# Fitting an antibody to the helices of a DUF1844 protein

An arginine stands out at this binding site, sharing a helix with leucines and acidic residues. It offers a binder both a charged tip for hydrogen bonds and a hydrocarbon stalk to lean on.

The target is a bacterial DUF1844 domain-containing protein: MSSGDEKRGETFVMRGEARSASEESISFSTFIVGLGTAVLIHLGGAPNPETGQTEKDLPLARQNLDLLSMLRAKTRGNLTAEEEKLFDGLLADLRLRYVEATKR

The starting binder is an antibody Fv: VH: QVQLVQSGAEVKKPGASVKVSCKASGYNFKIYAINWVRQATGQGLEWMGWMLPVNGYRGYAQKFQGRVTMTRNTSISTAYMELSSLRSEDTAVYYCARPANPFISHGDQALDVWGQGTTVTVSS VL: QSVLTQPPSVSAAPGQKVTISCSGSSSNIGKAYVYWYQQLPGTAPKLLIYSNNKRPSGIPDRFSGSKSGTSATLGITGLQTGDEADYYCGTTDISSFSKVVFGGGTKLTVL

Structure prediction before any mutation:
């Protein structure tokens, strides 16, 4: 008898155990948000953690943004609605920031 | 429920440092930025910076560069703001706040959850 | 000094309408969403309007927001004495990546 497998978002008990659907979604969400900060750093939007300096590297920012775009395409049909909203919003934001950075 | 609970009031002498904590609950702490905002008595809101807990990346307002450090401990869902070389004009209420949406989206940067505030008094 | 400009104070009688303006630039209000905060005395700011014109749950519809070009407006109708507060606009400065900017605040007095 499958308990909670047909009801996403309701599985919260671990006995060996079901985790909440939001925690599973958030794990992928954690991954893509982490990748997004690499783009932000290379756009000059945050200090490089090693040097403490804010530096632009537009080619590397573009490379990482293209990687995220490829991941978005590869994950089509396999994201929750919440994950899709997060990923699409993240990409839209980073693309806008990239364009703004090239005008300088 | 989504909640941010801050450490208690502090009294410091000029030249000292203060470290304010902000414990988060009710959401995925790692993927929402924590913003720090202060307000001196009778004054407006002053943004100090943001920190993203997943990897500790942060951006500080230029005014605070060199004096502020924003950190976290993800195992206890707690963010920290440390301000050094305190002066009397640093006397203020310090707030942590979380935007409505994860990451730092310009479309969803509304700070919808605020801590209760931590009063820091710097006096001789 | 504030990046976003608000009038320092406004006043109106109970039951009346008031508007509070917020002027910015093409790098902030022109390209990003505007938010409004209400701060009652002795309390943390409270989100009142987000995404230019949307209200969080629990905010009555007599509060409204709008944005045009590089300016935004908070409207309050049916003024009540409990509306006496400081009101702040806020947005993101897109040119500074994740920099949050606030207006200087507007004190609303209900006379």

HC and LC mark the binder's heavy and light chains, each numbered sequentially, and residues without a prefix belong to the target. Every structure and outcome here is computed, and none is measured.

At the start, the first two HC loops cover the helix from S29 to I41. The third reaches across to L86 through R97, while the LC meets L40, G45, R97 and E100. Each trial modifies the current lead, initially this starting design.

## Around the second HC loop

Trial 1. Could HC W50→M / LC F97→Y boost binding?

Result: No, binding is predicted to fall. In the current lead, HC W50 rests on A46, and LC F97 on L40, G45 and R97. The variant cannot be placed reliably on the target, and the effects of the two replacements cannot be separated.

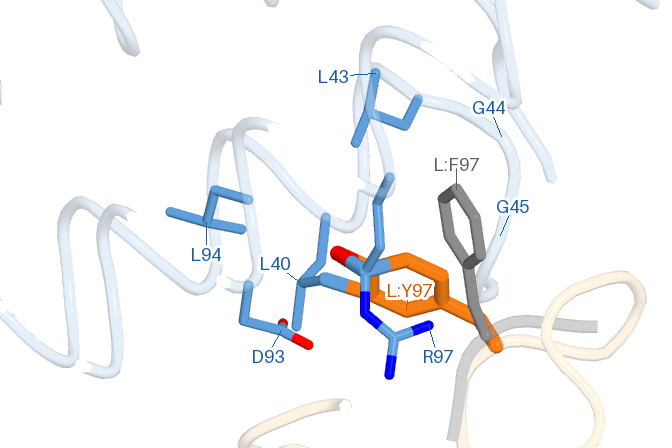
LC F97→Y near target L40, G45 and R97, with the old side chain gray, the new one orange and target residues blue. The close-ups each come from a single predicted structure, whose polar contacts are dashed; a bond that most other predictions lack is treated as absent in the text.

Trial 2. What does HC L52→S do to target engagement?

Result: Weaker engagement is predicted. The leucine lies against V33, and with serine no dependable binding arrangement emerges. A small polar group is probably a poor partner for this valine.

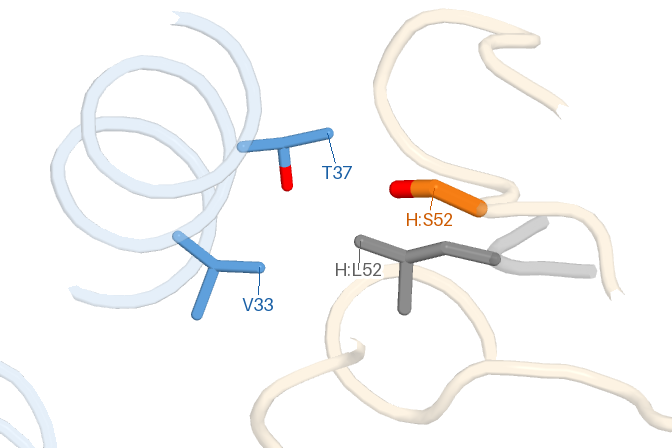
HC L52→S beside target V33 and T37.

Trial 3. Would you expect HC N55→K to destabilise the complex?

Result: No, the modelled complex is stabilised, and this becomes the current lead. A hydrogen bond to T37 gives way to lysine packing against G34. HC V54 also reaches G34, while HC W50 leaves A46. Glycine exposes the helix backbone, which a long side chain may cover well.

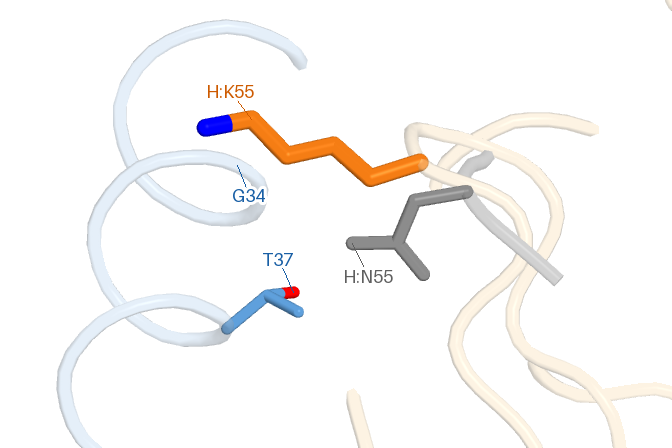
HC N55→K beside target G34 and T37.

Trial 4. Could HC K55→R / HC F103→M strengthen binding?

Result: No, reduced binding is expected. The phenylalanine touches V33, G36, T37, L40, L90 and L94, spanning two helices. In the variant the binder shifts, methionine only grazes R97, and arginine leaves G34 to brush G4. Losing the ring is a plausible cause, though either replacement may contribute.

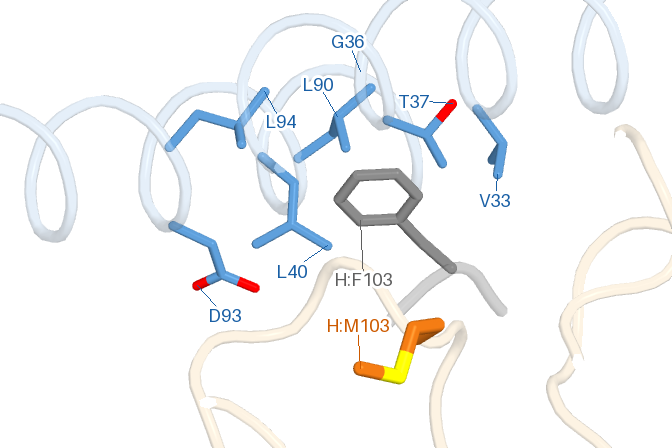
HC F103→M among target V33, G36, L40, L90 and L94.

## The V33 patch and the flanking loops

Trial 5. How should HC I31→S affect engagement?

Result: Far weaker engagement is predicted. Isoleucine covers S29, T30 and V33, whereas the serine variant finds no convincing placement. This single replacement suggests that the patch needs nonpolar bulk.

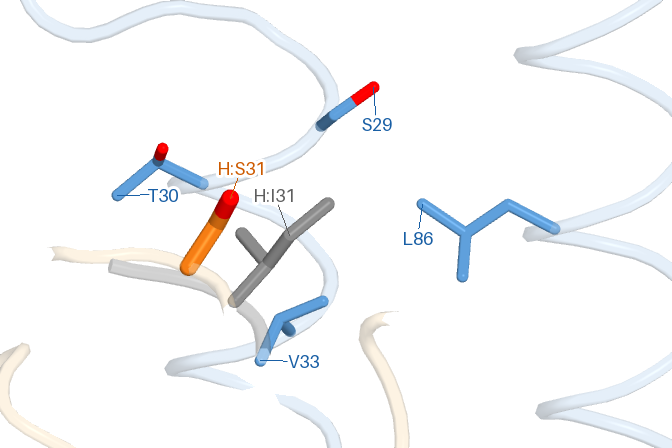
HC I31→S near target S29, T30 and V33.

Trial 6. Would HC L52→Q / LC S95→R destabilise the complex?

Result: Yes, predicted stability drops sharply. HC L52 now only skims V33 and T37, and LC S95 has no lasting contact. The variant's position is uncertain, and those sparse contacts do not explain so large a loss.

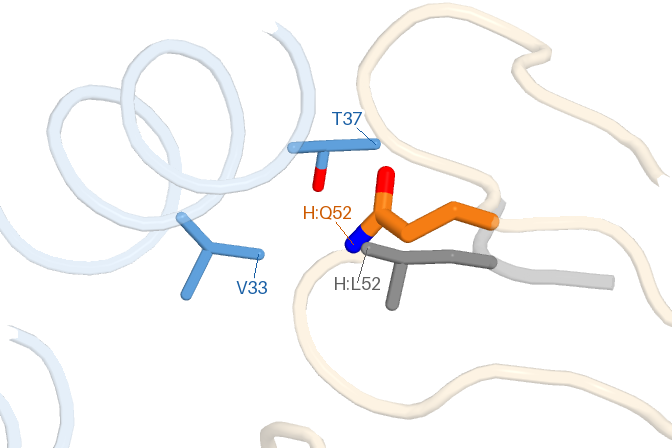
HC L52→Q beside target V33 and T37.

Trial 7. Might HC K55→N / HC H106→G boost binding?

Result: No, predicted binding falls steeply, with no reliable bound structure. The first replacement undoes trial 3. The second removes a histidine that lies on L96 and R97 while its backbone hydrogen-bonds to D93. Glycine may loosen the loop as well as giving up that packing.

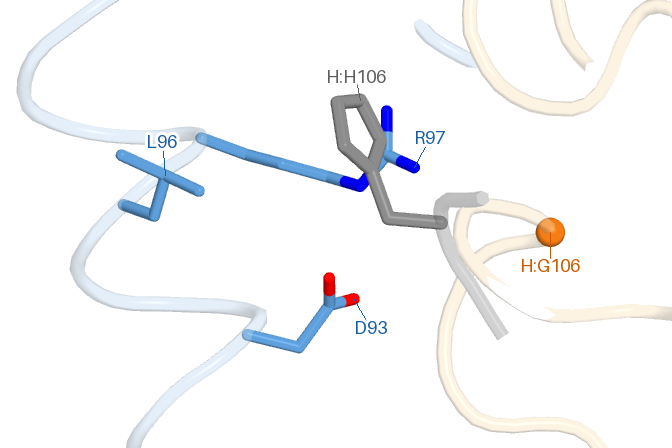
HC H106→G near target D93, L96 and R97.

Trial 8. What would HC I31→V / HC V54→Y mean for engagement?

Result: Modelled engagement weakens. Valine keeps S29 and V33 but drops T30, while tyrosine spreads over T30, V33 and G34. The binder moves, gaining a hydrogen bond from HC H106 to R97 and a salt bridge from LC K31 to E100. These may not repay the loss of HC K55 on G34 and of the hydrogen bond from HC N28 to T30.

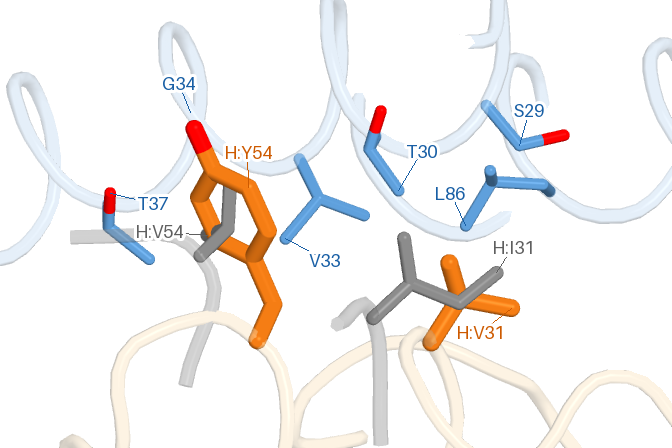
HC I31→V / HC V54→Y along target S29, T30, V33 and G34.

Trial 9. Do you expect LC F97→L / LC S98→R to destabilise the complex?

Result: Yes, the computed complex is less stable. LC F97 sits on P47 in the current lead, and leucine meets G45 instead as the binder shifts. LC S98 hydrogen-bonds to R97, but arginine finds no steady partner, perhaps because the two positive charges repel.

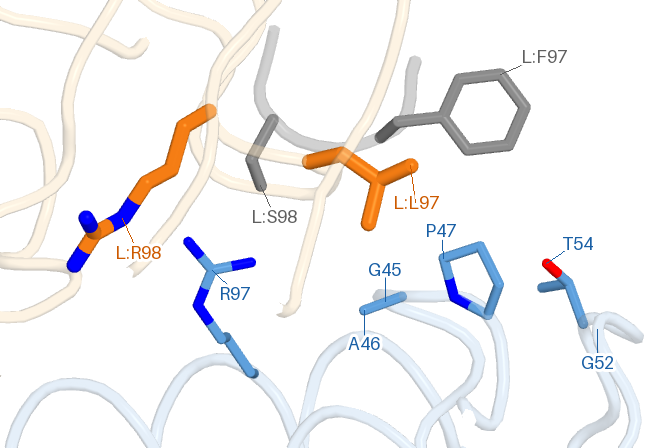
LC F97→L / LC S98→R near target G45, P47 and R97.

Trial 10. Could HC I31→L / LC F97→Q tighten binding?

Result: No, binding is expected to weaken. Leucine preserves the contacts with S29, T30 and V33, but glutamine lets go of P47. HC V54 and HC K55 also leave G34, so the cost could arise on either chain.

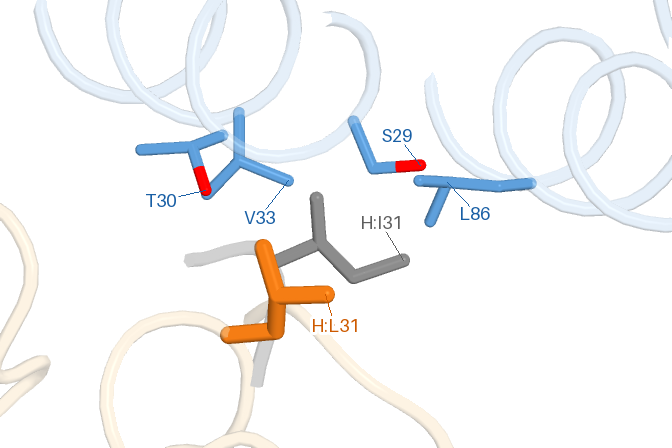
HC I31→L near target S29, T30 and V33.

## The third HC loop and the D93 helix

Trial 11. What follows for engagement from HC I104→E / HC H106→Q?

Result: The prediction is weaker engagement. The original residues make backbone hydrogen bonds to R97 and D93, respectively. Both bonds disappear as the binder repositions, leaving glutamate barely in reach of D93 and glutamine against L96.

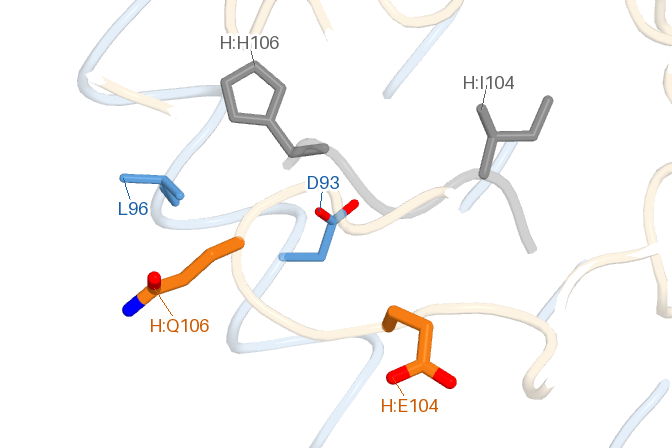
HC I104→E / HC H106→Q near target D93 and L96, with the old binder overlaid on the new pose.

Trial 12. Would HC I104→W make the complex less stable?

Result: Yes, destabilisation is predicted. Tryptophan makes broad contact with both helices and hydrogen-bonds to D93. However, the binder shifts, the backbone bond to R97 goes, and HC F103 surrenders G36, L90 and L94 to the newcomer. The two rings appear to compete for one pocket.

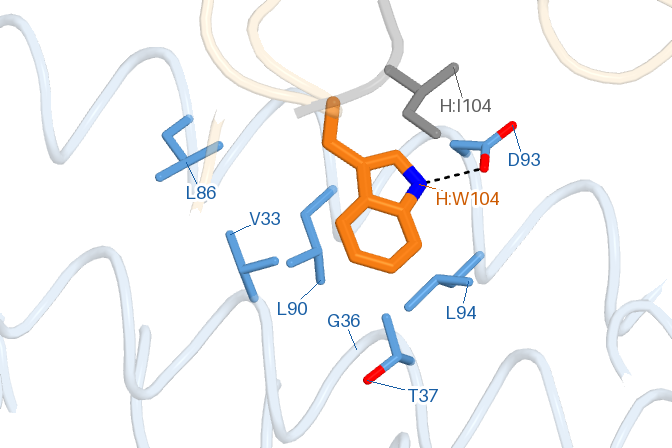
HC I104→W among target G36, L90, D93 and L94, with the old binder overlaid on the new pose.

Trial 13. Could HC I104→E alone improve binding?

Result: No, modelled binding declines. The backbone bond to R97 is lost, and glutamate only brushes G89 and D93. Bringing a carboxylate near the acidic D93 is probably unfavourable.

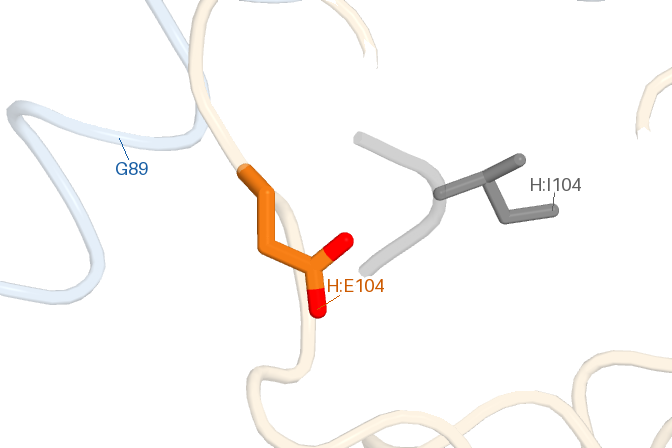
HC I104→E near target G89, with the old binder overlaid on the new pose.

Trial 14. How might HC H106→L / HC G107→R alter engagement?

Result: Stronger engagement is predicted, and both replacements join the current lead. Leucine retains the backbone bond to D93 and the packing on L96 and R97. Arginine reaches L96 from a position that had no steady contact. Fuller coverage of that leucine may explain the pair's gain.

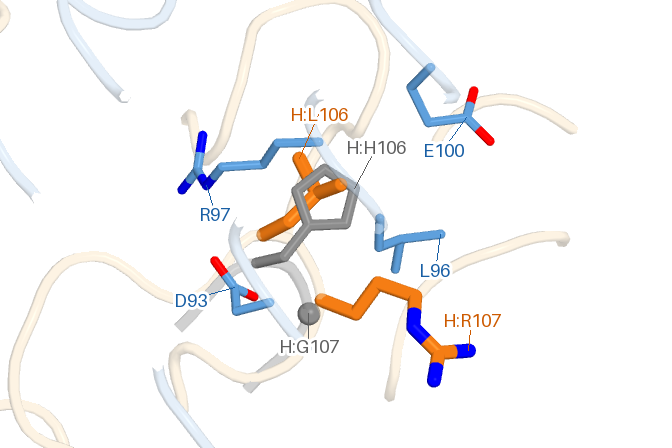
HC H106→L / HC G107→R beside target D93, L96, R97 and E100.

Trial 15. Should HC S105→R / LC K99→A destabilise the complex?

Result: No, computed stability rises, and both are carried forward. Serine scarcely reaches D93 and R97, whereas arginine settles against D93. Their opposite charges may help, although no salt bridge is seen. LC position 99 has no steady contact before or after, but an indirect effect remains possible, since nearby LC F97 picks up T54.

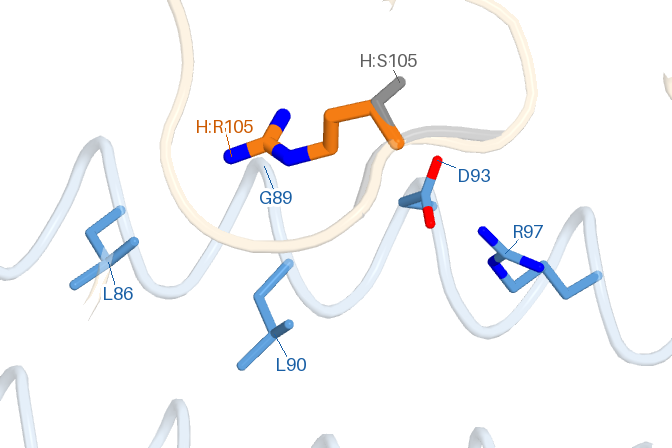
HC S105→R near target G89, D93 and R97.

Trial 16. Can HC N101→E / HC R107→L boost binding?

Result: Yes, binding is predicted to improve, making this the current lead. Asparagine has no steady partner, while glutamate lightly touches the oppositely charged K85. Leucine takes over the contact with L96. Charge attraction, a better nonpolar match or both could be responsible.

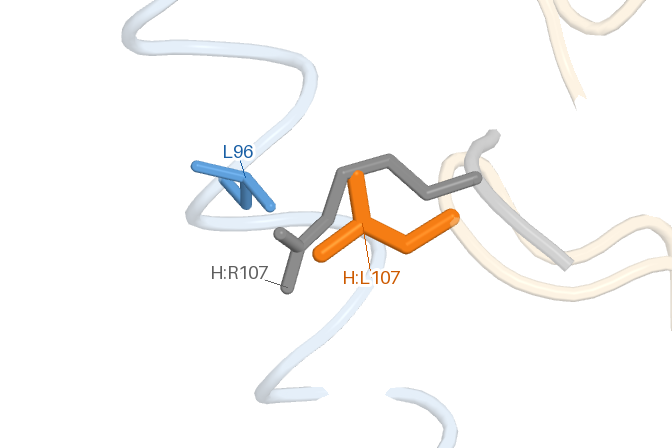
HC R107→L beside target L96.

Trial 17. What consequence does HC F103→Y have for engagement?

Result: Engagement is expected to weaken. Tyrosine keeps L90 and L94 but trades G36 and L40 for D93, and HC R105 loses its own contact with D93. The added hydroxyl seems ill suited to this largely nonpolar pocket.

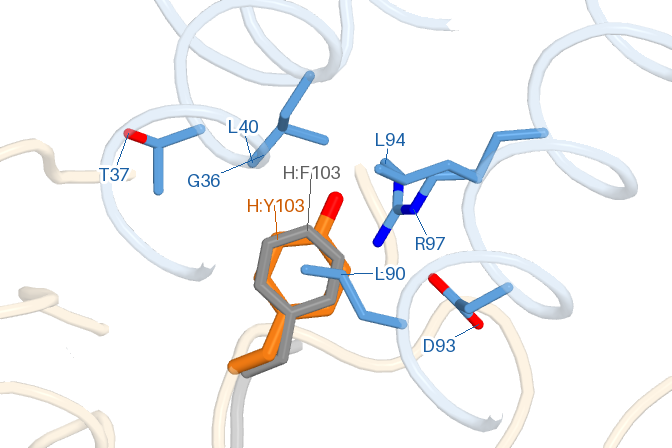
HC F103→Y among target G36, L40, L90, D93 and L94.

## The whole interface

The best design comes from trial 16 and is predicted to bind far better than the start. It carries HC N55→K / HC N101→E / HC S105→R / HC H106→L / HC G107→L / LC K99→A, and its interface is modelled with confidence.

Its sequence is: VH: QVQLVQSGAEVKKPGASVKVSCKASGYNFKIYAINWVRQATGQGLEWMGWMLPVKGYRGYAQKFQGRVTMTRNTSISTAYMELSSLRSEDTAVYYCARPAEPFIRLLDQALDVWGQGTTVTVSS VL: QSVLTQPPSVSAAPGQKVTISCSGSSSNIGKAYVYWYQQLPGTAPKLLIYSNNKRPSGIPDRFSGSKSGTSATLGITGLQTGDEADYYCGTTDISSFSAVVFGGGTKLTVL

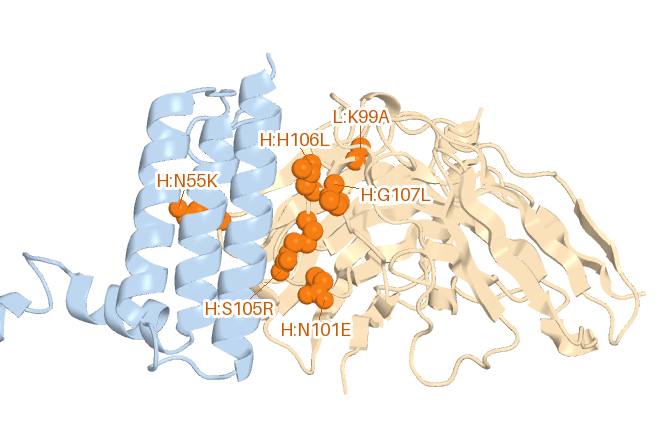
The final complex, with the target pale blue, the binder pale orange and side chains that differ from the start as orange spheres.

The predictions favour a binder that spans both helices, with phenylalanine at HC 103 between G36, L40, L90 and L94. Along the V33 helix, they prefer isoleucine at HC 31, leucine at HC 52 and lysine at HC 55. HC Y57, never replaced, extends the interface to I41, A46 and P49.

On the D93 helix, the favoured design keeps hydrogen bonds from the HC I104 backbone and LC S98 to R97, and from the HC L106 backbone to D93. It lays leucines at HC 106 and 107 over L96, arginine at HC 105 against D93, and glutamate at HC 101 near K85. LC F97 covers L40 and G45. Apart from HC I104, these choices rest only on paired replacements.

The predictions argue against serine at HC 31 or 52, tyrosine at HC 103, and an acid or a large ring at HC 104. Extra contacts alone are a poor guide, as the salt bridge from LC K31 to E100 appears in several variants predicted to bind more weakly. The better designs add coverage while keeping the central phenylalanine and its neighbouring backbone bonds in place.